# Mutating an antibody Fv against a bacterial plasmid stabilization system protein

## The starting design

The starting design was an antibody Fv, modelled against a plasmid stabilization system protein from bacteria, on a site formed by helices and a short stretch of strand.

Target: MNVKKVLVLKEAAMDLEEGRLFYDRKEKGIGDYFFNCLISDLESIKLYAGVHSKRFGFYRILSKRFPFAIYYEIDKEIARVIAILDMRRDPAWIRGKLSVRKIT

Starting Fv: VH: QVQLVQSGAEVKKPGASVKVSCKASGYNSTILGLNWMRQAPGQGLEWMGWIFRFLGEQTYADKFQGRVTFTLDTSISTAYMELSRLRSDDTAVYYCARPQPKGGKRYGFKIWGQGTLVTVSS VL: DVVMTQSPLSLPVTLGQPASISCRSSQSPPSSNGIFSLHWYLQKPGQSPQLLIYEVSNRVSGVPDRFSGSGSGTDFTLKISRVEAEDVGVYYCMQSLHNPDTFGQGTKLEIK

Predicted structure:
């Protein structure tokens, strides 16, 4: 898949910041570790866009270190990251979040 | 808690460029993303765009496309806004700001820099 | 672009009296649930803006309870139940759901 650009929606950036703050409250320094792990997964999208399995109609990347998932879609040569969500949340809640952020 | 401290006032001539810095300090000073606004004298606030810490991706308001560049140096928790080919109507106070999300809710900008006055005069 | 229209633009108020500021969006609620990302700021003289209300009606911690926000659809209101001297400044509404983020033109609150 020839993805030329990865676009992180403002809502997804807020999801990431929220997760960082959540883990930093649990233990100082873990928020930055969480952030760096998730950024590494986001960076991989440019190389591996389209090879991930789908969930709720979006490509999904599972974080290696944290119970979080990155949801994205591909439109032509752009990968749009629409959400970064805690997988422990109710699946219906996750599906609801994704449907509200859909580009169409 | 987190503070955003901007560089000092600047006086420029038309056609020049200006680069405003915005440094995050304090607890949880890691910059994920940063918004830039400006306010001309006696006028309202105008959003210029934002930058996110991911592959250097930026979004600029159409009005500034081609003249503005946002950069981020995460090693020193500092963001930069550079505006080129300055005109007199670019005279404004320039602000950096960020939201502070809580409980999955979307916020406006809770944390603001002190502002940087850029004066463009011939 | 979404145009946010504030009314009034100038608001002289007697101390202790209520004040009300209107904000109207040029576009209908977004695809799902209306404008959940409508925020209110106060810019006191010589200061940076400060966030008062987020997502229509939620007060930021430390904001006095005399400030309240309400609204739905395209029409939103900020109310101050009893204006105090420290409330002087310019009030802005902002929407952050449609790109680009846009502000209202501001409402200057003054003590008569």
């Amino acid at each position: 898949m020839n993805v030329k650009k990865v676009l992180v929606l403002k809502e997804a950036a807020m999801d990431l910041e929220e997760g960082r703050l959540f883990y930093d409250r649990k233990e100082k320094g873990i928020g930055d570790y969480f952030f760096n792990c998730l950024i590494s997964d986001l960076e991989s999208i440019k190389l591996y866009a389209g090879v991930h399995s789908k969930r709720f109609g979006f490509y999904r990347i599972l974080s290696k270190r944290f119970p979080f998932a990155i949801y994205y879609e591909i439109d032509k040569e752009i990968a749009r990251v629409i959400a970064i969500l805690d997988m422990r949340r109710d699946p219906a809640w996750i599906r609801g979040k994704l449907s509200v952020r859909k580009i169409t | 808690q987190v503070q955003l401290v901007q560089s000092g006032a600047e006086v420029k001539k038309p056609g020049a460029s200006v680069k405003v810095s915005c440094k995050a300090s304090g607890y949880n000073s890691t910059i994920l993303g940063l918004n830039w606004m400006r306010q001309a004298p006696g006028q309202g606030l105008e959003w210029m765009g934002w930058i996110f810490r991911f592959l250097g991706e930026q979004t600029y308001a159409d009005k500034f496309q081609g003249r503005v560049t946002f950069t981020l140096d995460t090693s020193i928790s500092t963001a930069y806004m550079e505006l080129s080919r300055l005109r007199s109507d670019d005279t404004a106070v320039y602000y950096c700001a960020r939201p502070q999300p809580k409980g999955g809710k979307r916020y406006g900008f809770k944390i603001w820099g002190q502002g940087t006055l850029v004066t463009v005069s011939s | 672009d979404v145009v946010m229209t504030q009314s009034p633009l100038s608001l002289p108020v007697t101390l202790g009296q209520p004040a009300s500021i209107s904000c109207r969006s040029s576009q209908s609620p977004p695809s799902s649930n209306g404008i959940f990302s409508l925020h209110w700021y106060l810019q006191k003289p010589g200061q940076s803006p400060q966030l008062l209300i987020y997502e229509v009606s939620n007060r930021v911690s430390g904001v006095p309870d005399r400030f309240s926000g309400s609204g739905s659809g395209t029409d939103f209101t900020l109310k101050i139940s009893r204006v105090e001297a420290e409330d002087v400044g310019v009030y802005y509404c902002m929407q952050s759901l449609h790109n680009p983020d846009t502000f209202g033109q501001g409402t200057k609150l003054e003590i008569k």

All structures and outcomes here were computational predictions, and none was measured in a laboratory. Residues are numbered sequentially along each chain, without an antibody numbering scheme.

The heavy chain supplied most of the interface. In CDR-H1, Leu32 lay against target Glu17, Arg20 and Phe35. In CDR-H2, Trp50, Phe52, Arg53, Phe54 and Leu55 covered a largely nonpolar patch that included target Val6, Val8, Ala13 and Phe35. In CDR-H3, Pro99 and Pro101 rested on target Met14, while Arg98 and Arg106 formed salt bridges with target Glu17 and Glu11, respectively. Light-chain Asp101 paired with target Lys10. This design served as the first running best.

## Variant 1: heavy-chain N35S+Y107F

Compared with the running best, N35S+Y107F was predicted to be worse. Heavy-chain Asn35 in CDR-H1 had only grazed target Lys10, as Tyr107 in CDR-H3 had grazed target Met14. The mutations shortened one polar side chain and removed the hydroxyl from the other, and the variant could not be placed reliably on the target. Such faint contacts did not explain the loss.

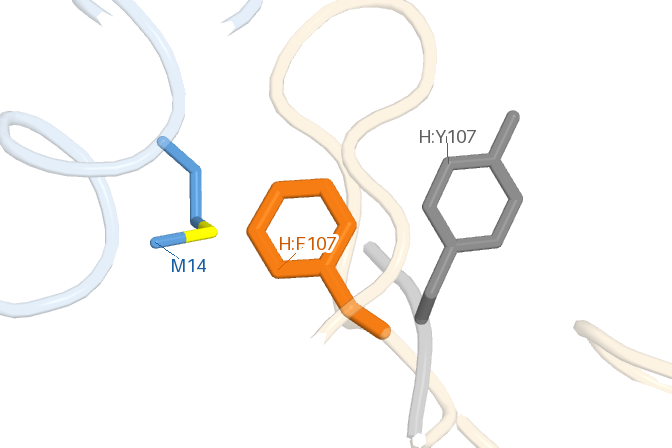
Heavy-chain Y107F beside target Met14, with the old side chain in gray, the new one in orange and the target in blue. Throughout, dashed lines are the polar contacts of just the one model drawn; the text counts only contacts that most of the models share.

## Variant 2: heavy-chain F52W + light-chain S32K

The predicted effect of F52W+S32K on binding was detrimental. Heavy-chain Phe52 had nestled against target Val8, Ala13 and Leu16, whereas light-chain Ser32 in CDR-L1 had no lasting contact. No dependable complex emerged. The larger indole may have crowded a patch that suited a phenyl ring, although the added lysine could also have contributed.

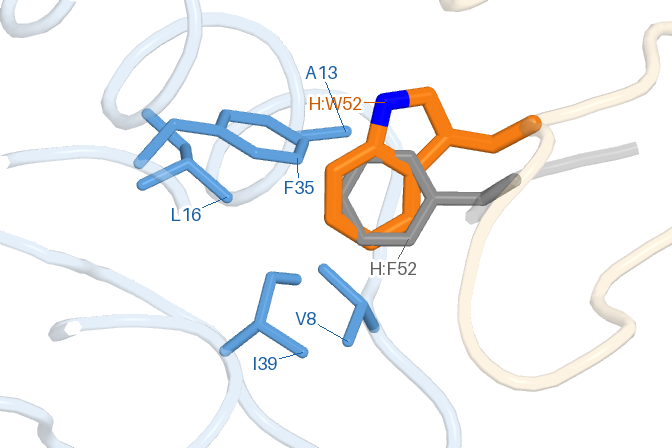
Heavy-chain F52W among target Val8, Ala13, Leu16, Phe35 and Ile39.

## Variant 3: heavy-chain N28G

Against the target, N28G made for a worse predicted binder. Heavy-chain Asn28 in CDR-H1 had brushed target Arg20, Leu21 and Asp24, and with glycine there the Fv's position became uncertain. Glycine allows more backbone conformations, so a loosened loop may have mattered more than those marginal contacts.

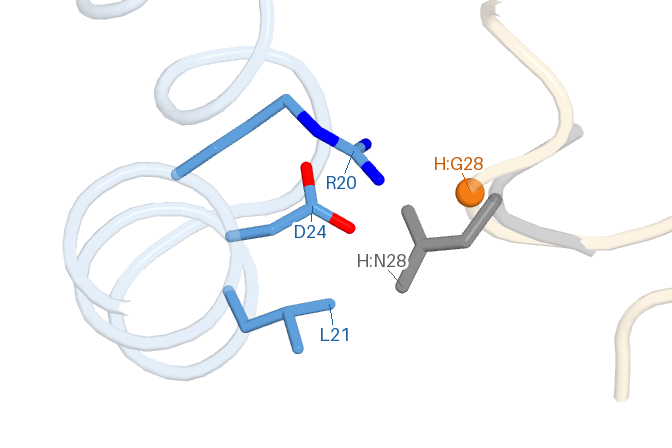
Heavy-chain N28G, laid onto the earlier design's pose, near target Arg20, Leu21 and Asp24.

## Variant 4: heavy-chain R98N

With R98N, predicted binding weakened. Heavy-chain Arg98 had formed a salt bridge with target Glu17 while lying close to the like charge of target Arg20. Asparagine, short and neutral, left no convincing bound arrangement. The attraction to Glu17 was probably worth more than any relief from repulsion.

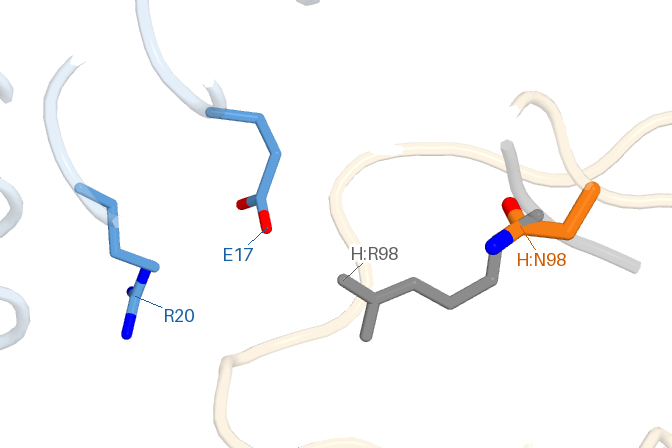
Heavy-chain R98N with target Glu17 and Arg20.

## Variant 5: heavy-chain E57Y

Once E57Y was introduced, the Fv was predicted to bind neither more tightly nor more weakly. Heavy-chain Glu57 in CDR-H2 had scarcely reached target Lys5 and Val6. Tyrosine hydrogen-bonded to the backbone of target Val6 and leaned on Val8, and heavy-chain Asn35 gained a hydrogen bond to target Lys10. These added contacts brought no clear benefit, and the mutation was not kept.

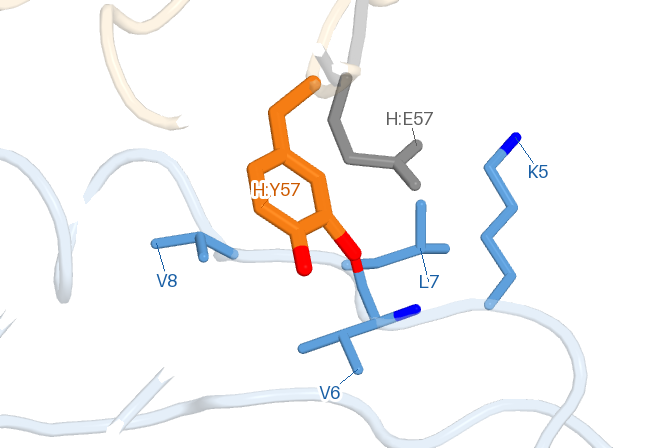
Heavy-chain E57Y alongside target Lys5, Val6, Leu7 and Val8.

## Variant 6: light-chain S32R+S37Y

Set against the running best, S32R+S37Y was computed to be about equivalent. Neither CDR-L1 serine had consistently touched the target. Light-chain Arg32 now formed a salt bridge with target Glu11 and lay against target Arg101, while light-chain Tyr37 packed against and hydrogen-bonded to the same glutamate.

Among other shifts, heavy-chain Arg106 lost its own salt bridge to target Glu11, and heavy-chain Gly104 lost its backbone hydrogen bond to target Glu18. Gains and losses apparently cancelled, and the starting design remained the running best.

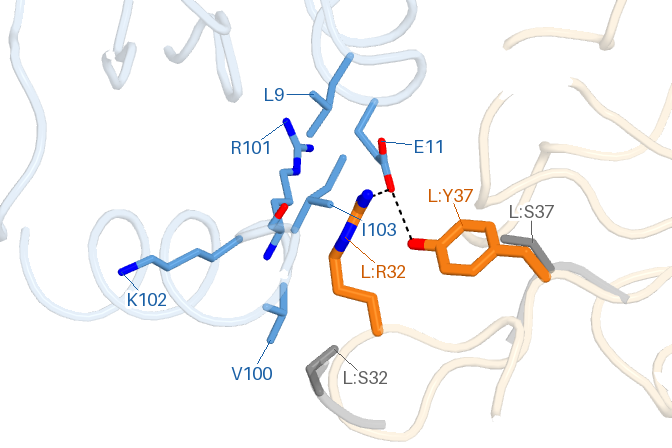
Light-chain S32R+S37Y near target Glu11, Val100 and Arg101, with the old binder laid onto the new pose.

## Variant 7: heavy-chain Y27N + light-chain S32L

The effect of Y27N+S32L on modelled binding was unfavorable. Heavy-chain Tyr27 in CDR-H1 had only skimmed target Asp24 and Lys28, and light-chain Ser32 had no regular partner. The variant found no well-defined position. Losing an aromatic ring might have disturbed the heavy-chain loop, but the contacts offered no clear explanation.

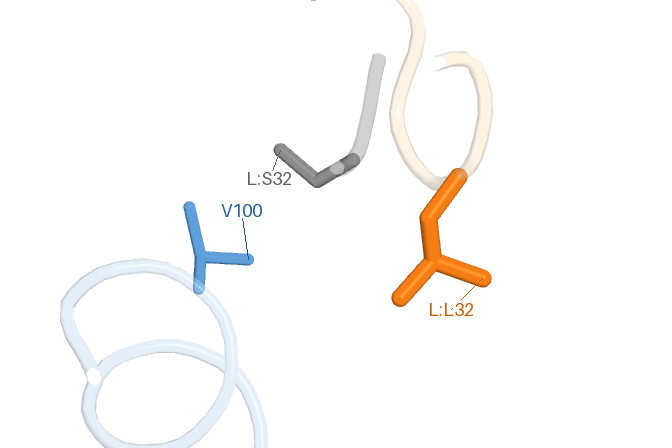
Light-chain S32L, laid onto the earlier design's pose, near target Val100.

## Variant 8: heavy-chain G103D+R106D

G103D+R106D made for a poorer predicted binder against this target. In CDR-H3, the backbone of Gly103 had hydrogen-bonded to target Glu18, and Arg106 had paired with target Glu11. Both mutations put negative charge where the loop had faced a glutamate, and no reliable complex was obtained. Repulsion was a plausible cause, though neither mutation was tested alone.

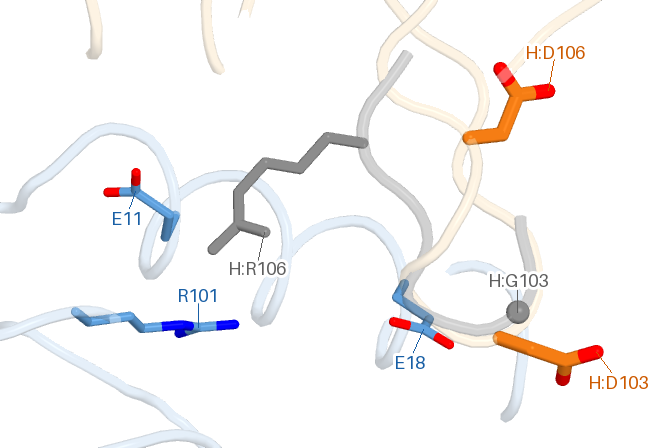
Heavy-chain G103D+R106D with target Glu11, Glu18 and Arg101.

## Variant 9: heavy-chain R53K

With R53K, binding was expected to weaken. Heavy-chain Arg53 had rested against target Phe35, whereas the lysine variant could not be positioned with confidence. Since the positive charge was preserved, shape may have been responsible: arginine's flat guanidinium group can lie against an aromatic ring in a way that lysine's amine cannot.

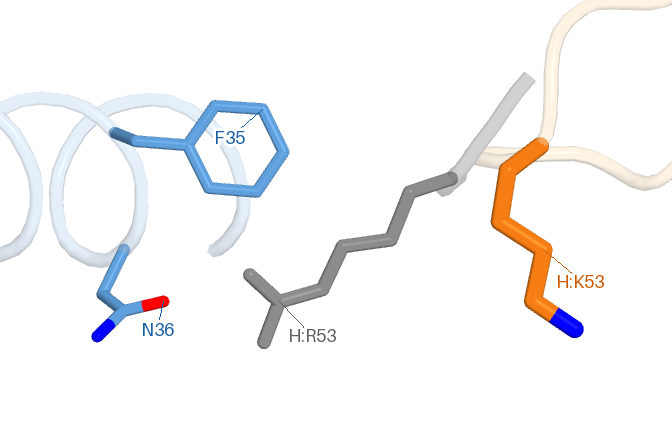
Heavy-chain R53K beside target Phe35 and Asn36.

## Variant 10: heavy-chain P101A+R106Y

Once P101A+R106Y was introduced, the Fv became a weaker binder in the prediction. Heavy-chain Pro101 had fitted against target Met14, Glu17 and Glu18, and heavy-chain Arg106 had bridged to target Glu11. How the variant sat remained unresolved. Alanine may have cost the loop both packing and rigidity, but its effect could not be separated from that of the tyrosine.

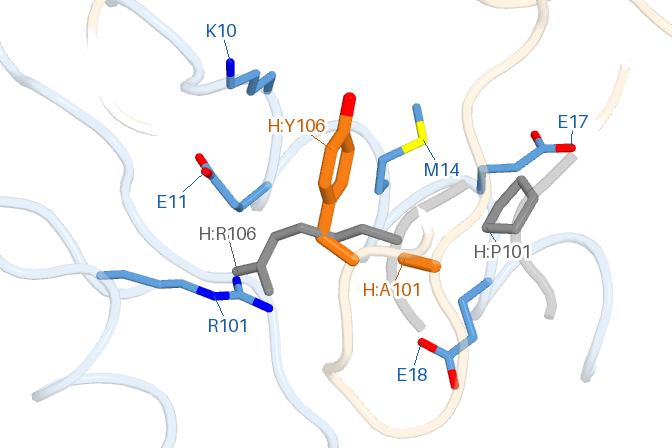
Heavy-chain P101A+R106Y near target Glu11, Met14, Glu17 and Glu18.

## Variant 11: heavy-chain E57Q

Relative to the running best, still the starting design, E57Q was predicted to be far better. Where glutamate had hardly met the target, heavy-chain Gln57 packed along target Leu7 and Val8 and hydrogen-bonded to the Val8 backbone. Elsewhere, heavy-chain Arg106 gained a hydrogen bond to the backbone of target Val100, and heavy-chain Arg53 lost its packing with target Phe35.

Glutamine is about the size of glutamate, but it is neutral and can donate as well as accept hydrogen bonds. That probably suited a strand offering polar backbone groups between nonpolar side chains. E57Q was carried forward in the new running best.

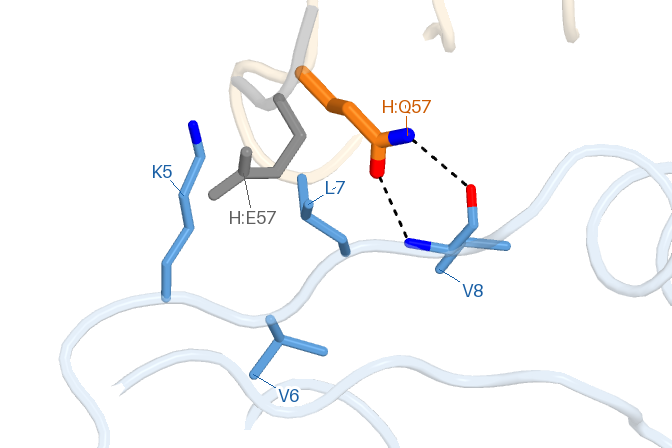
Heavy-chain E57Q alongside target Lys5, Val6, Leu7 and Val8.

## Variant 12: heavy-chain L32W

The computed effect of L32W on binding was roughly neutral. In the running best, heavy-chain Leu32 touched target Glu17 and Phe35. Tryptophan kept both, extended to target Ala13 and Met14, and hydrogen-bonded to Glu17. Heavy-chain Phe52 and Phe54 also gained packing, but Gln57 stopped packing against target Val8. The bulkier ring may have traded fit in one place for fit in another, and it was not kept.

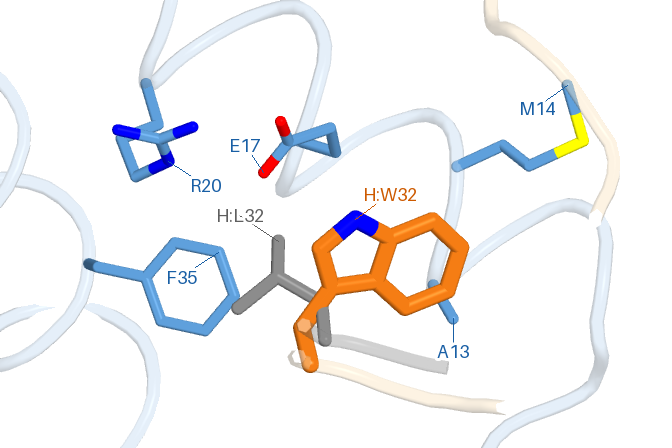
Heavy-chain L32W among target Ala13, Met14, Glu17, Arg20 and Phe35.

## Variant 13: heavy-chain L55D+R106Y

Against the target, L55D+R106Y made for a better predicted binder. Heavy-chain Leu55 had lain on target Val6, whereas Asp55 formed a salt bridge with target Lys46. Heavy-chain Tyr106 settled against target Met14, giving up arginine's contacts with target Glu11 and Val100 but also removing a positive charge near target Arg101. Heavy-chain Arg53 regained target Phe35, and Phe54 picked up packing with target Val6 and Val8.

A better match of charges at either position could have helped. R106Y had also appeared in a losing pair, on a different background, so neither mutation could take the credit alone. Both joined E57Q in the running best.

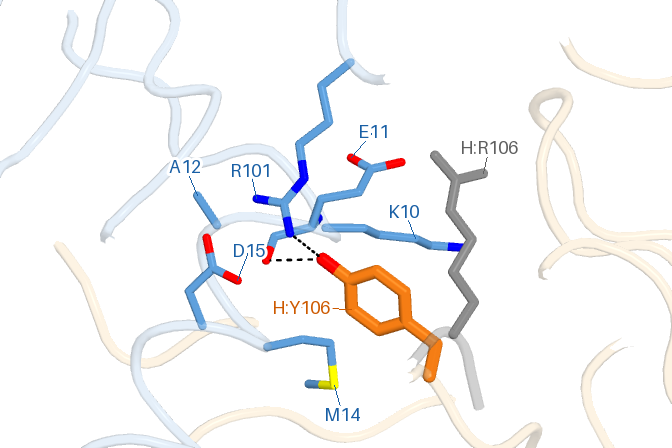
Heavy-chain R106Y near target Glu11, Met14 and Arg101, with the old binder laid onto the new pose.

## Variant 14: heavy-chain Q57L

With Q57L, predicted binding weakened sharply. Heavy-chain Leu57 still lay along target Leu7 and Val8, but its side chain could not hydrogen-bond to the Val8 backbone. Despite some new contacts elsewhere, the heavy chain also lost the links from Phe54 to target Val8, Asp55 to target Lys46 and Gly104 to target Lys97. This suggested that a neutral side chain and packing were not enough, and that the glutamine amide helped hold CDR-H2 in register. Gln57 stayed.

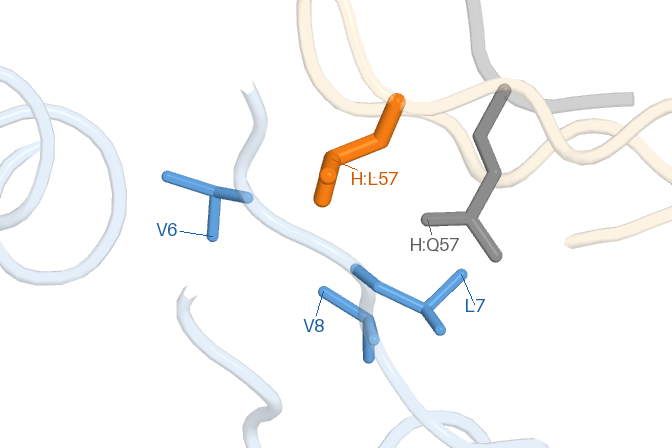
Heavy-chain Q57L alongside target Val6, Leu7 and Val8.

## Variant 15: heavy-chain L32T+F52N

Beside the running best, L32T+F52N came out far worse in the prediction. Heavy-chain Leu32 had covered target Glu17, Arg20 and Phe35, and heavy-chain Phe52 had covered target Val8 and Ala13. With smaller, more polar residues at both positions, no trustworthy placement remained. Lost hydrophobic packing was the likely cause, though each mutation's share was unknown, and neither was kept.

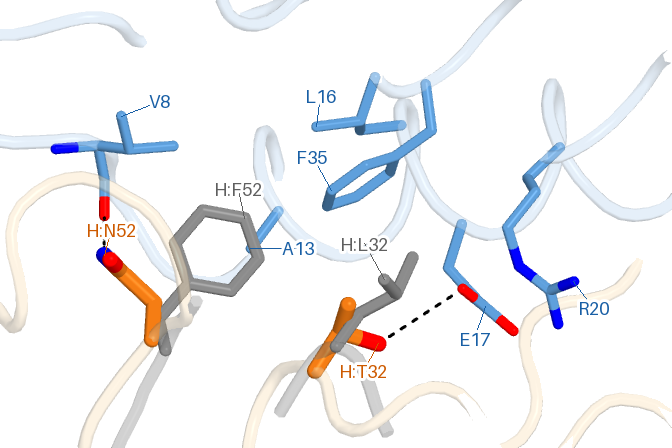
Heavy-chain L32T+F52N with target Val8, Ala13, Leu16, Glu17, Arg20 and Phe35.

## The overall best design

The best design was variant 13, carrying heavy-chain L55D+E57Q+R106Y and an unchanged light chain. It was predicted to bind far better than the start, with moderate confidence in the modelled interface.

Final Fv: VH: QVQLVQSGAEVKKPGASVKVSCKASGYNSTILGLNWMRQAPGQGLEWMGWIFRFDGQQTYADKFQGRVTFTLDTSISTAYMELSRLRSDDTAVYYCARPQPKGGKYYGFKIWGQGTLVTVSS VL: DVVMTQSPLSLPVTLGQPASISCRSSQSPPSSNGIFSLHWYLQKPGQSPQLLIYEVSNRVSGVPDRFSGSGSGTDFTLKISRVEAEDVGVYYCMQSLHNPDTFGQGTKLEIK

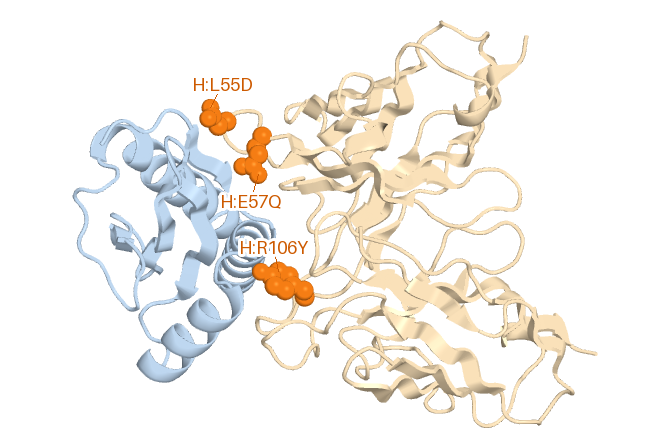
The whole final complex, with the target in pale blue, the binder in pale orange and the side chains of heavy-chain L55D+E57Q+R106Y as orange spheres.

## What this target wanted from a binder

The predictions favored an interface carried by the heavy chain. The clearest preference was for glutamine at heavy-chain position 57, hydrogen-bonded to the backbone of target Val8; glutamate, tyrosine and leucine did not offer the same benefit. Heavy-chain Leu32, Trp50, Phe52 and Phe54 supplied nonpolar packing, and arginine was preferred to lysine at position 53, beside target Phe35. In CDR-H3, Pro99 and Pro101 covered target Met14, while Gly103 and Gly104 presented their backbones to target Glu18.

The favored charges had opposite partners: heavy-chain Arg98 with target Glu17, heavy-chain Asp55 with target Lys46, and light-chain Asp101 with target Lys10. Asp55 was supported only in combination with heavy-chain Tyr106, whose side chain lay against target Met14.

The predictions argued against acidic residues at heavy-chain positions 103 and 106 together, small polar residues at 32 and 52 together, glycine at 28 and asparagine at 98. Larger side chains that simply added contacts brought no clear gain in predicted binding.